# Side-chain requirements at a nanobody interface with a Bacteroidota glyoxalase-family protein

A loop tryptophan, next to a leucine, is the most distinctive residue of the site examined here, which also takes in a helix bearing both charged and hydrophobic side chains. The target is a Bacteroidota protein of the glyoxalase/bleomycin resistance protein/dioxygenase superfamily, and the binder is a 120-residue nanobody. All structures and statements about binding are computed predictions, not experimental observations.

Target sequence: MSKLTVKTIDHVLISIPIGSRAEAVNFYTKILGFDYIAKDHTPTAEWFQLGDKQLHIREEENINNSESNRHLALVVENLEAAKTYLESQKIDISRSTKIEGRERIFFRDLWGNRFELVEIT

Starting nanobody: QVQLQESGGGLVQPGGSLRLSCAASGFTSSKIKYYWVRQAPEKGLEWVSTIDSDDGRTYYKDSVKGRFTVSRDNAKNTLYLQMNSLKPEDAAQYYCAALSKEGDEYKLYRGQGTQVTVSS

Structure prediction before any mutation:
Amino acid sequence: MSKLTVKTIDHVLISIPIGSRAEAVNFYTKILGFDYIAKDHTPTAEWFQLGDKQLHIREEENINNSESNRHLALVVENLEAAKTYLESQKIDISRSTKIEGRERIFFRDLWGNRFELVEIT
Amino acid sequence: QVQLQESGGGLVQPGGSLRLSCAASGFTSSKIKYYWVRQAPEKGLEWVSTIDSDDGRTYYKDSVKGRFTVSRDNAKNTLYLQMNSLKPEDAAQYYCAALSKEGDEYKLYRGQGTQVTVSS
């Protein structure tokens, strides 16, 4: 019997508070510039295309995003440009341990979800 | 020039009340969503409440429902957060934030914050 044979990640799901769906879609599309995926039906999650993977957001009760360091790491082509853009939008940026060949910064959305932006050199 | 200025923070005992204010000015858009967010020491940013300027709908983090009330005085361009039955875990720097539609772009603004301290 073969072990679990995983080919790749298909998508990641993150949580937002009840009642915040419309605001989150606007933020992710208009401020972060994620490509919205329109669907033929009304699912419980909103979907975005990030390269060849998807991000899904879903409303959940009793979330505590701000108390966790869990995050997505998103590859960007130009980290300094991304940093300048986030600062222009008044989004606070934080740093973490430097890793050779991987320049990176962190930020949180309005609902506390943590993101890492990484440039692989 | 867009400005958001929070006030009304202070020291309060558990079970006490505070009313935060956020004076907003300089917006050119009528399509704005206002947020109260907070940050405790060594914690991430946490959403607390939303009020939609278009229809007045309000939304709350579950842990503050029934204790906090967000409201807006259109004549004064002022956002309020009435905080009742305060708990130690509510202690944080509170920020007023706004997501404003300006032409085809959305812009996020945040004030300097006001400190809320809850101690016995």
């Amino acid at each position: 019997m073969s072990k679990l044979t995983v080919k790749t990640i298909d998508h990641v799901l993150i949580s937002i508070p009840i009642g915040s769906r419309a605001e989150a879609v606007n933020f992710y599309t208009k401020i972060l510039g994620f490509d919205y995926i329109a669907k033929d039906h009304t699912p419980t999650a909103e979907w975005f295309q990030l390269g060849d993977k998807q991000l899904h957001i879903r409303e959940e009760e009793n979330i505590n995003n701000s108390e966790s360091n869990r995050h997505l790491a998103l590859v960007v082509e130009n980290l300094e440009a991304a940093k300048t853009y986030l600062e222009s939008q008044k989004i606070d940026i934080s740093r973490s341990t430097k890793i050779e060949g991987r320049e990176r910064i962190f930020f949180r959305d309005l609902w506390g979800n943590r993101f890492e932006l990484v440039e692989i050199t | 020039q867009v400005q958001l200025q929070e006030s009304g923070g202070g020291l309060v005992q558990p079970g006490g009340s505070l009313r935060l204010s956020c004076a907003a000015s300089g917006f050119t858009s009528s399509k704005i969503k206002y947020y109260w967010v907070r940050q405790a020491p060594e914690k991430g940013l946490e959403w607390v409440s939303t009020i939609d300027s278009d229809d007045g709908r309000t939304y709350y983090k579950d842990s503050v429902k029934g204790r906090f009330t967000v409201s807006r005085d259109n004549a004064k361009n002022t956002l309020y957060l009435q905080m009742n039955s305060l708990k130690p875990e509510d202690a944080a720097q509170y920020y007023c934030a706004a997501l404003s539609k300006e032409g085809d772009e959305y812009k996020l603004y945040r004030g300097q914050g006001t400190q809320v301290t809850v101690s016995s």

Residues are numbered sequentially along each chain, without an antibody numbering scheme. Each step makes substitutions in the reference, meaning the best design so far, and is judged against it.

In the starting model, binder K33 and Y35 of CDR1 lie against target E23, and Y35 also meets target L110. In CDR3, binder L99 touches target I31. The framework participates too, with binder W47 resting on target P17 and the tryptophan, W111.

## CDR1 and CDR3 against the target helix

Step 1 introduces K33Y/D52S, and the modelled interface deteriorates. Binder K33 lies against target E23 in the reference, whereas D52 of CDR2 has no stable partner. The variant cannot be placed reliably on the target. Removing a positive charge beside a glutamate is a plausible cause, although the two substitutions are not tested separately.

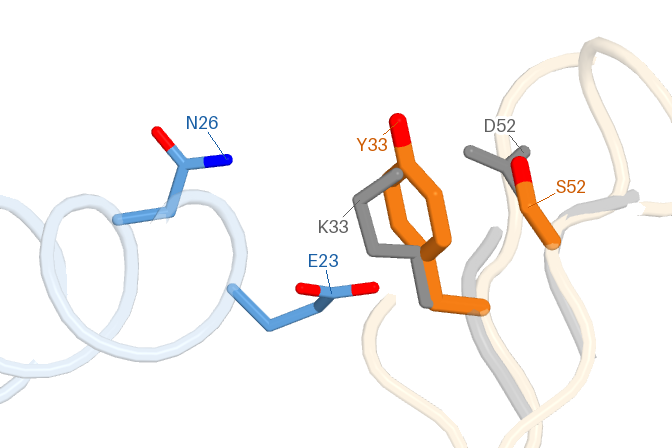
K33Y/D52S overlaid on the reference pose near target E23 and N26, with old side chains in gray, new ones in orange and target residues in blue. In every panel, a dashed line is a polar contact in that particular model; the text goes by what most predictions agree on, which may be fewer bonds.

Step 2, K33L/L99Y, gives a poorer predicted binder. The side chains that met target E23 and I31 are both replaced, and no dependable pose emerges. Leucine cannot complement the acid, and tyrosine brings a hydroxyl toward a hydrophobic residue, so either could be responsible. The starting design remains the reference.

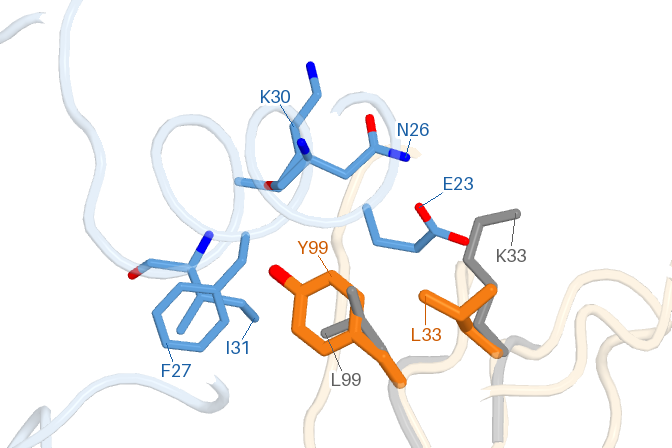
K33L/L99Y overlaid on the reference pose, with target E23, N26, F27, K30 and I31.

With L99F alone, in step 3, the nanobody is predicted to bind much more tightly. Where leucine touched target I31, phenylalanine lies among target E23, F27, L110 and W111. The larger, flat ring probably fills the largely hydrophobic space between helix and loop more completely.

The pose also shifts. Binder K33 gains a salt bridge to target E23 and a hydrogen bond to the backbone of target G19, while binder Y35 leaves E23 and forms a hydrogen bond with target S20. Binder D62 loses its hydrogen bond to the backbone of target N62 but escapes the like charge of target E61. L99F is carried forward in the new reference.

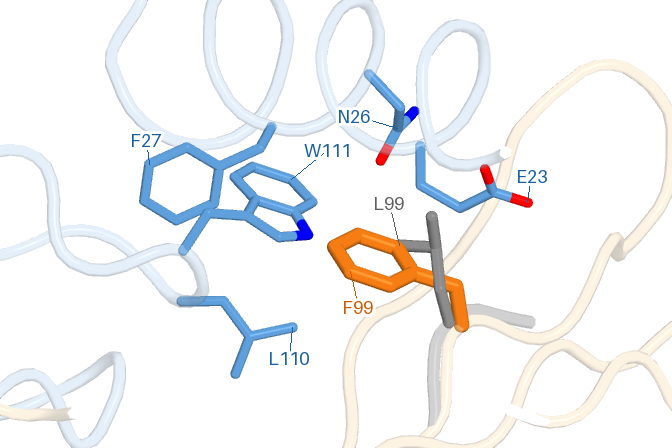
L99F, with the earlier binder overlaid on the new pose, among target E23, N26, F27, L110 and W111.

## The polar contacts around target G19, S20 and E23

In step 4, K33N/E105T, the modelled interface deteriorates sharply. The substitutions remove the salt bridges from binder K33 to target E23 and from binder E105, in CDR3, to target K30, and the variant's placement is uncertain. Asparagine is neutral and probably too short to stand in for lysine, but its share of the loss is unresolved.

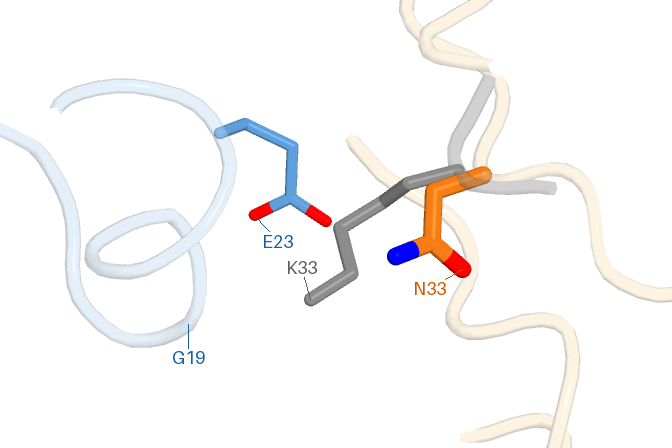
K33N overlaid on the reference pose beside target G19 and E23.

Step 5 makes the single substitution D52Y and yields a far poorer predicted binder. Binder D52 has no persistent contact with the target, and the variant has no trustworthy pose, so the contacts do not explain the result. A bulky ring might crowd neighbouring side chains, but this is conjecture.

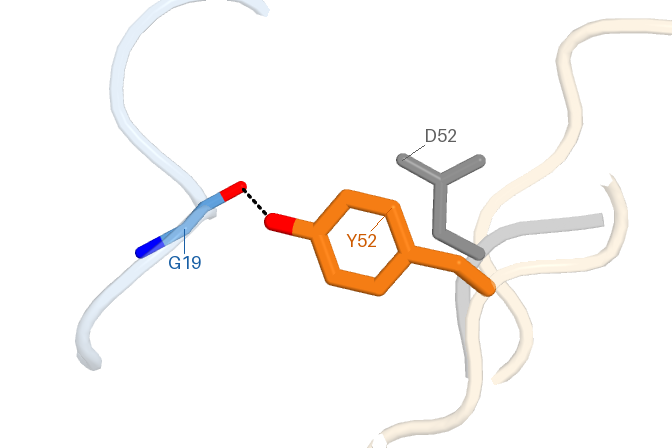
D52Y shown with target G19.

Y35I/E105T, in step 6, is predicted to bind much more weakly. In the reference, binder Y35 hydrogen-bonds to target S20 and leans on target L110, while binder E105 pairs with target K30. No convincing complex is obtained for the variant. Isoleucine lacks the reach and hydroxyl of tyrosine, and threonine lacks the charge of glutamate, so neither can be singled out.

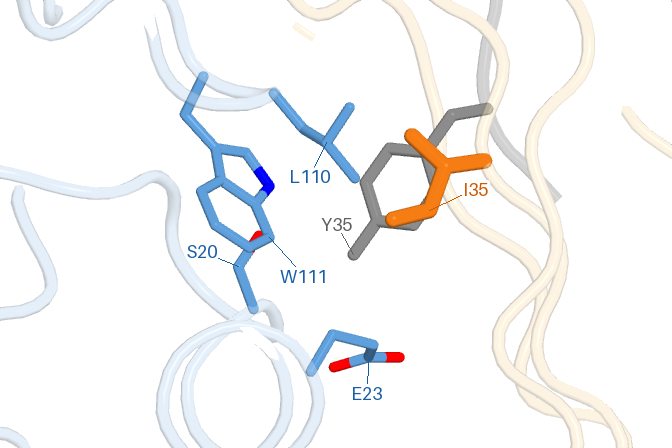
Y35I shown with target S20, E23, L110 and W111.

Step 7 combines K33Q/Y35F, and the result is a much poorer predicted binder. Glutamine keeps a long polar side chain but cannot form the salt bridge to target E23; phenylalanine keeps the ring but cannot hydrogen-bond to target S20. The lack of a reliable pose suggests that approximate shape is insufficient at one or both CDR1 positions.

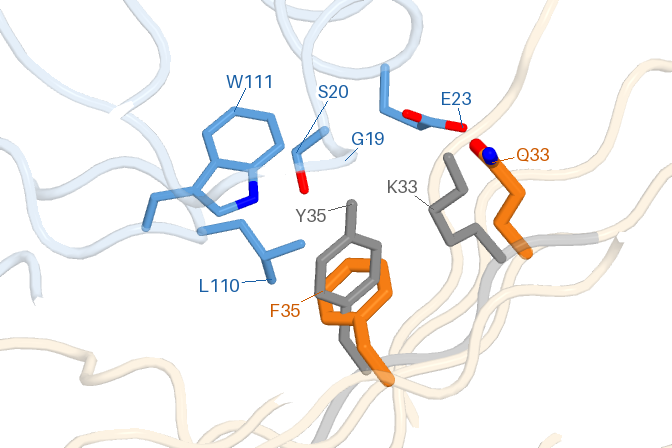
K33Q/Y35F overlaid on the reference pose, with target G19, S20, E23, L110 and W111.

## The patch at target F27, L110 and W111 and its rim

On introducing Y59F/F99G in step 8, the modelled interface deteriorates greatly. In CDR2, binder F59 retains the tyrosine's contacts with target I18 and G19. Glycine at binder position 99, however, only grazes target E23 and gives up F27, L110 and W111. The hydrogen bond from binder Y35 to target S20 and the salt bridge from binder E105 to target K30 also disappear. The contacts point to the missing ring as the likelier cause, without isolating it.

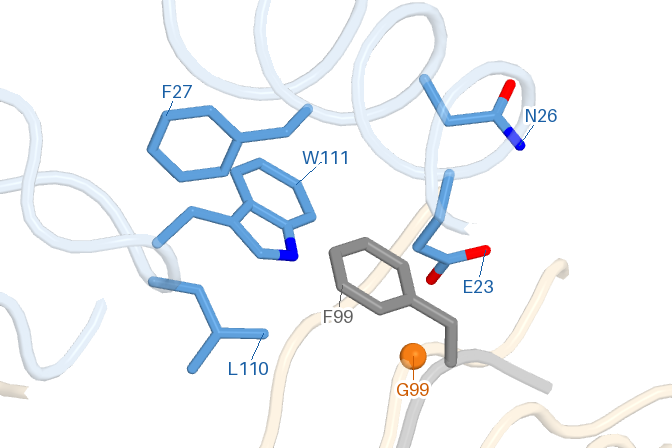
F99G shown with target E23, N26, F27, L110 and W111.

The step 9 variant, Y35I/L108W, is predicted to bind more weakly. Binder W108, in CDR3, keeps the leucine's contacts with target F27 and I31 and adds target L110, but binder I35 no longer engages the target. Binder V37 and F99 both lose target L110, F99 now touches target N26, and binder W47 parts from target I63. The tryptophan's added surface apparently fails to offset these losses, and it may contribute to them.

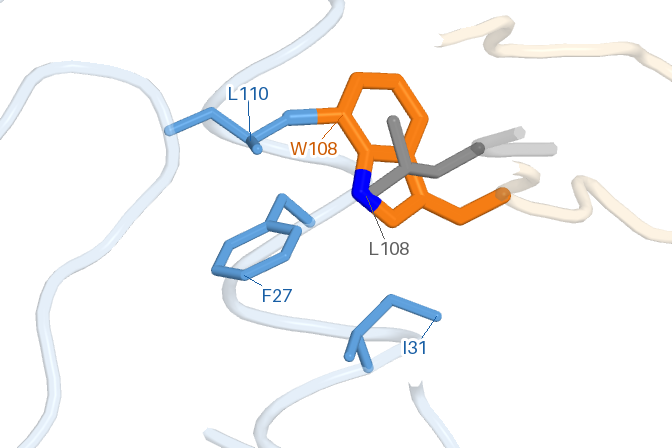
L108W shown with target F27, I31 and L110.

Step 10, Y35Q/F99W, produces a far poorer predicted binder. Both original rings adjoin target L110, and the variant has no well-defined position on the target. Glutamine removes aromatic surface, while tryptophan may be too large for the space that phenylalanine occupies; either could account for the loss.

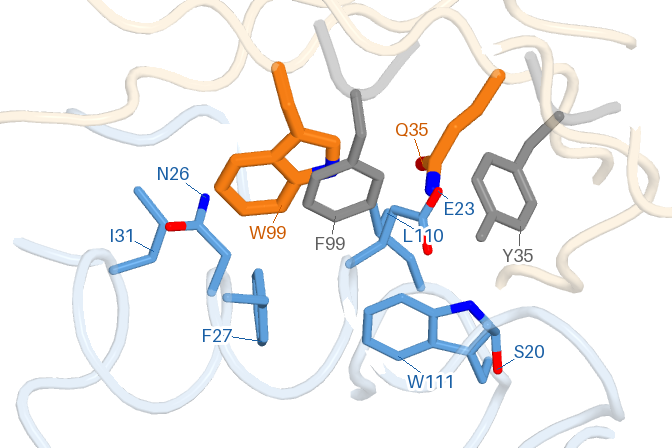
Y35Q/F99W shown with target S20, E23, N26, F27, I31, L110 and W111.

In step 11, K33A alone causes the modelled interface to deteriorate severely. A methyl group can provide neither the salt bridge to target E23 nor the hydrogen bond to target G19, and no secure pose is found. Here the loss can be assigned to binder position 33 itself.

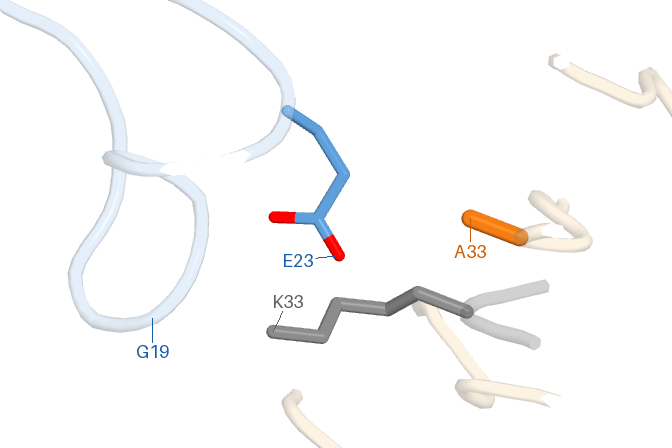
K33A shown with target G19 and E23.

With F99N, in step 12, the design is predicted to bind far more weakly. A small amide replaces the ring that lay against target F27, L110 and W111, and the prediction no longer settles on a pose. Asparagine presumably covers too little of this surface and is costly to bury there without hydrogen-bond partners.

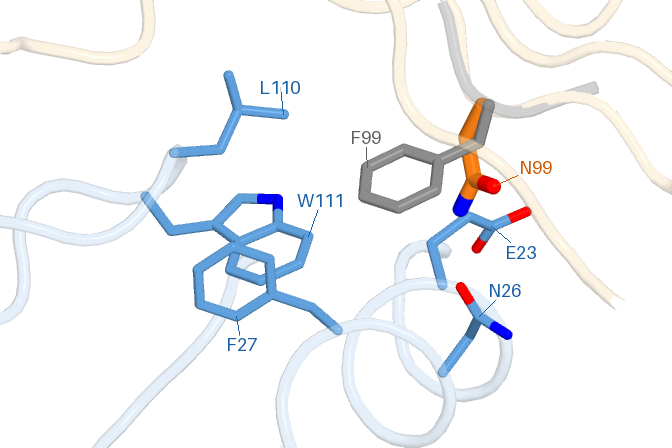
F99N overlaid on the reference pose, with target E23, N26, F27, L110 and W111.

Step 13 pairs Y59N/F99Y and gives a much poorer predicted binder. The first substitution removes the ring lying over target I18 and G19, and the second adds a hydroxyl to the ring facing the hydrophobic patch. The new contacts cannot be read with confidence. As in step 2, tyrosine at binder position 99 comes with another substitution, so a penalty for burying its hydroxyl remains an inference.

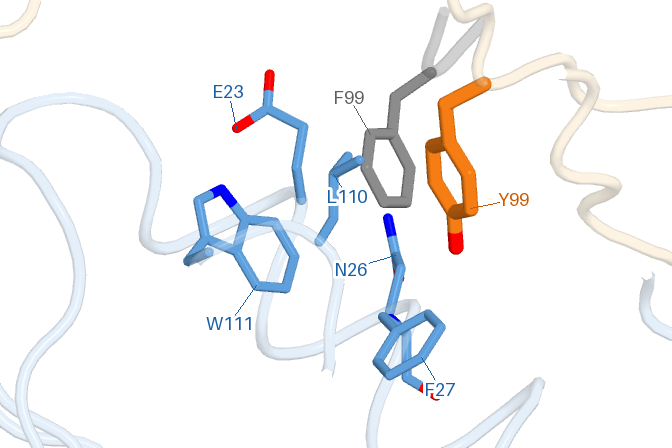
F99Y shown with target E23, N26, F27, L110 and W111.

After K33V, in step 14, the modelled interface deteriorates markedly. Valine offers more nonpolar surface than alanine, yet it likewise cannot bond to target E23 or G19 and leaves the pose undetermined. Every replacement of binder K33 is thus consistent with a need for a long, positively charged side chain. The L99F design is still the reference.

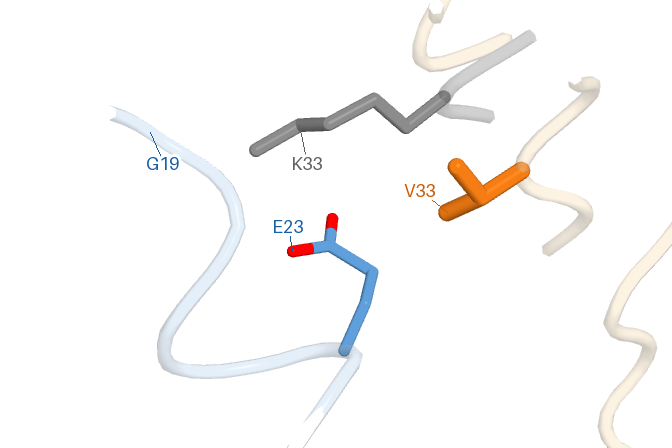
K33V shown with target G19 and E23.

## The CDR3 loop beside target K30 and I31

Step 15 introduces E102S/K107V, and the nanobody is predicted to bind much more tightly. Binder position 102 has no stable target contact before or after, and position 107 merely exchanges a glancing contact with target N26 for one with I31. The larger changes occur nearby. Binder Y106 moves from target A22 onto K30 and I31, binder F99 gains target I31, and binder E105 loses its salt bridge to target K30.

The substitutions may favor a CDR3 conformation that seats these aromatic rings more closely on the helix, though neither can be credited alone. The E105 salt bridge appears dispensable in this setting, which hints that the CDR1 substitutions matter more in steps 4 and 6. Both E102S and K107V are retained.

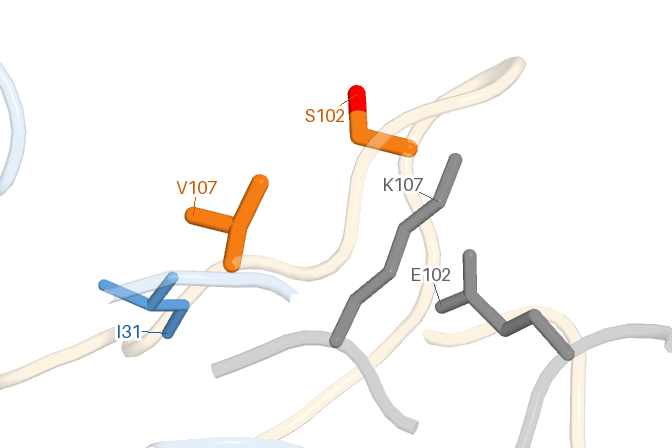
E102S/K107V shown with target I31.

## The interface as a whole

The best design carries L99F/E102S/K107V. It is a far better predicted binder than the starting nanobody, and its interface is modelled with confidence.

Final sequence: QVQLQESGGGLVQPGGSLRLSCAASGFTSSKIKYYWVRQAPEKGLEWVSTIDSDDGRTYYKDSVKGRFTVSRDNAKNTLYLQMNSLKPEDAAQYYCAAFSKSGDEYVLYRGQGTQVTVSS

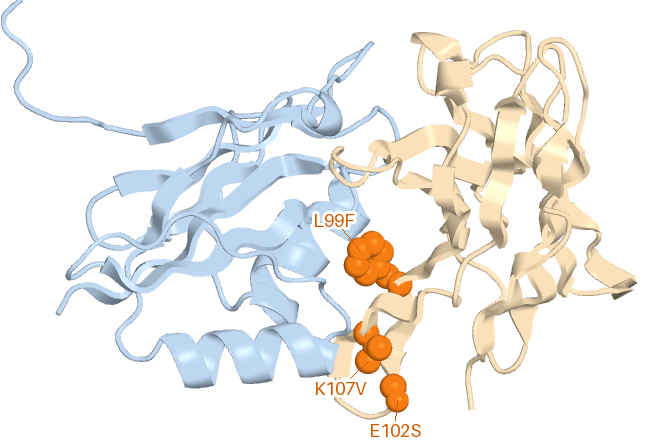
The whole final complex, with the target in pale blue, the binder in pale orange and the side chains that differ from the start as orange spheres.

The predictions favor a hydrophobic centre bordered by specific polar contacts. At binder position 99, phenylalanine is the preferred side chain among those tried, spanning target E23, F27, I31, L110 and W111. Position 33 favors lysine, which links target E23 to the backbone of G19. Tyrosine appears to suit position 35, bonding to target S20 while covering L110 and W111, although it is only ever replaced alongside another residue.

Around this centre, the favored model places binder Y59 over target I18 and G19, and binder Y106 along target N26, K30 and I31, with uncharged residues at binder positions 102 and 107. The framework supplies hydrophobic support through V37, L45 and W47, together with salt bridges from binder K61 to target E67 and from binder R110 to target D92; none of these is tested by substitution.

The predictions argue against neutral replacements for binder K33, small or polar residues at position 99, and tyrosine at position 52. With less certainty, they also disfavor enlarging the ring of F99 or giving up the ring or hydroxyl of Y35.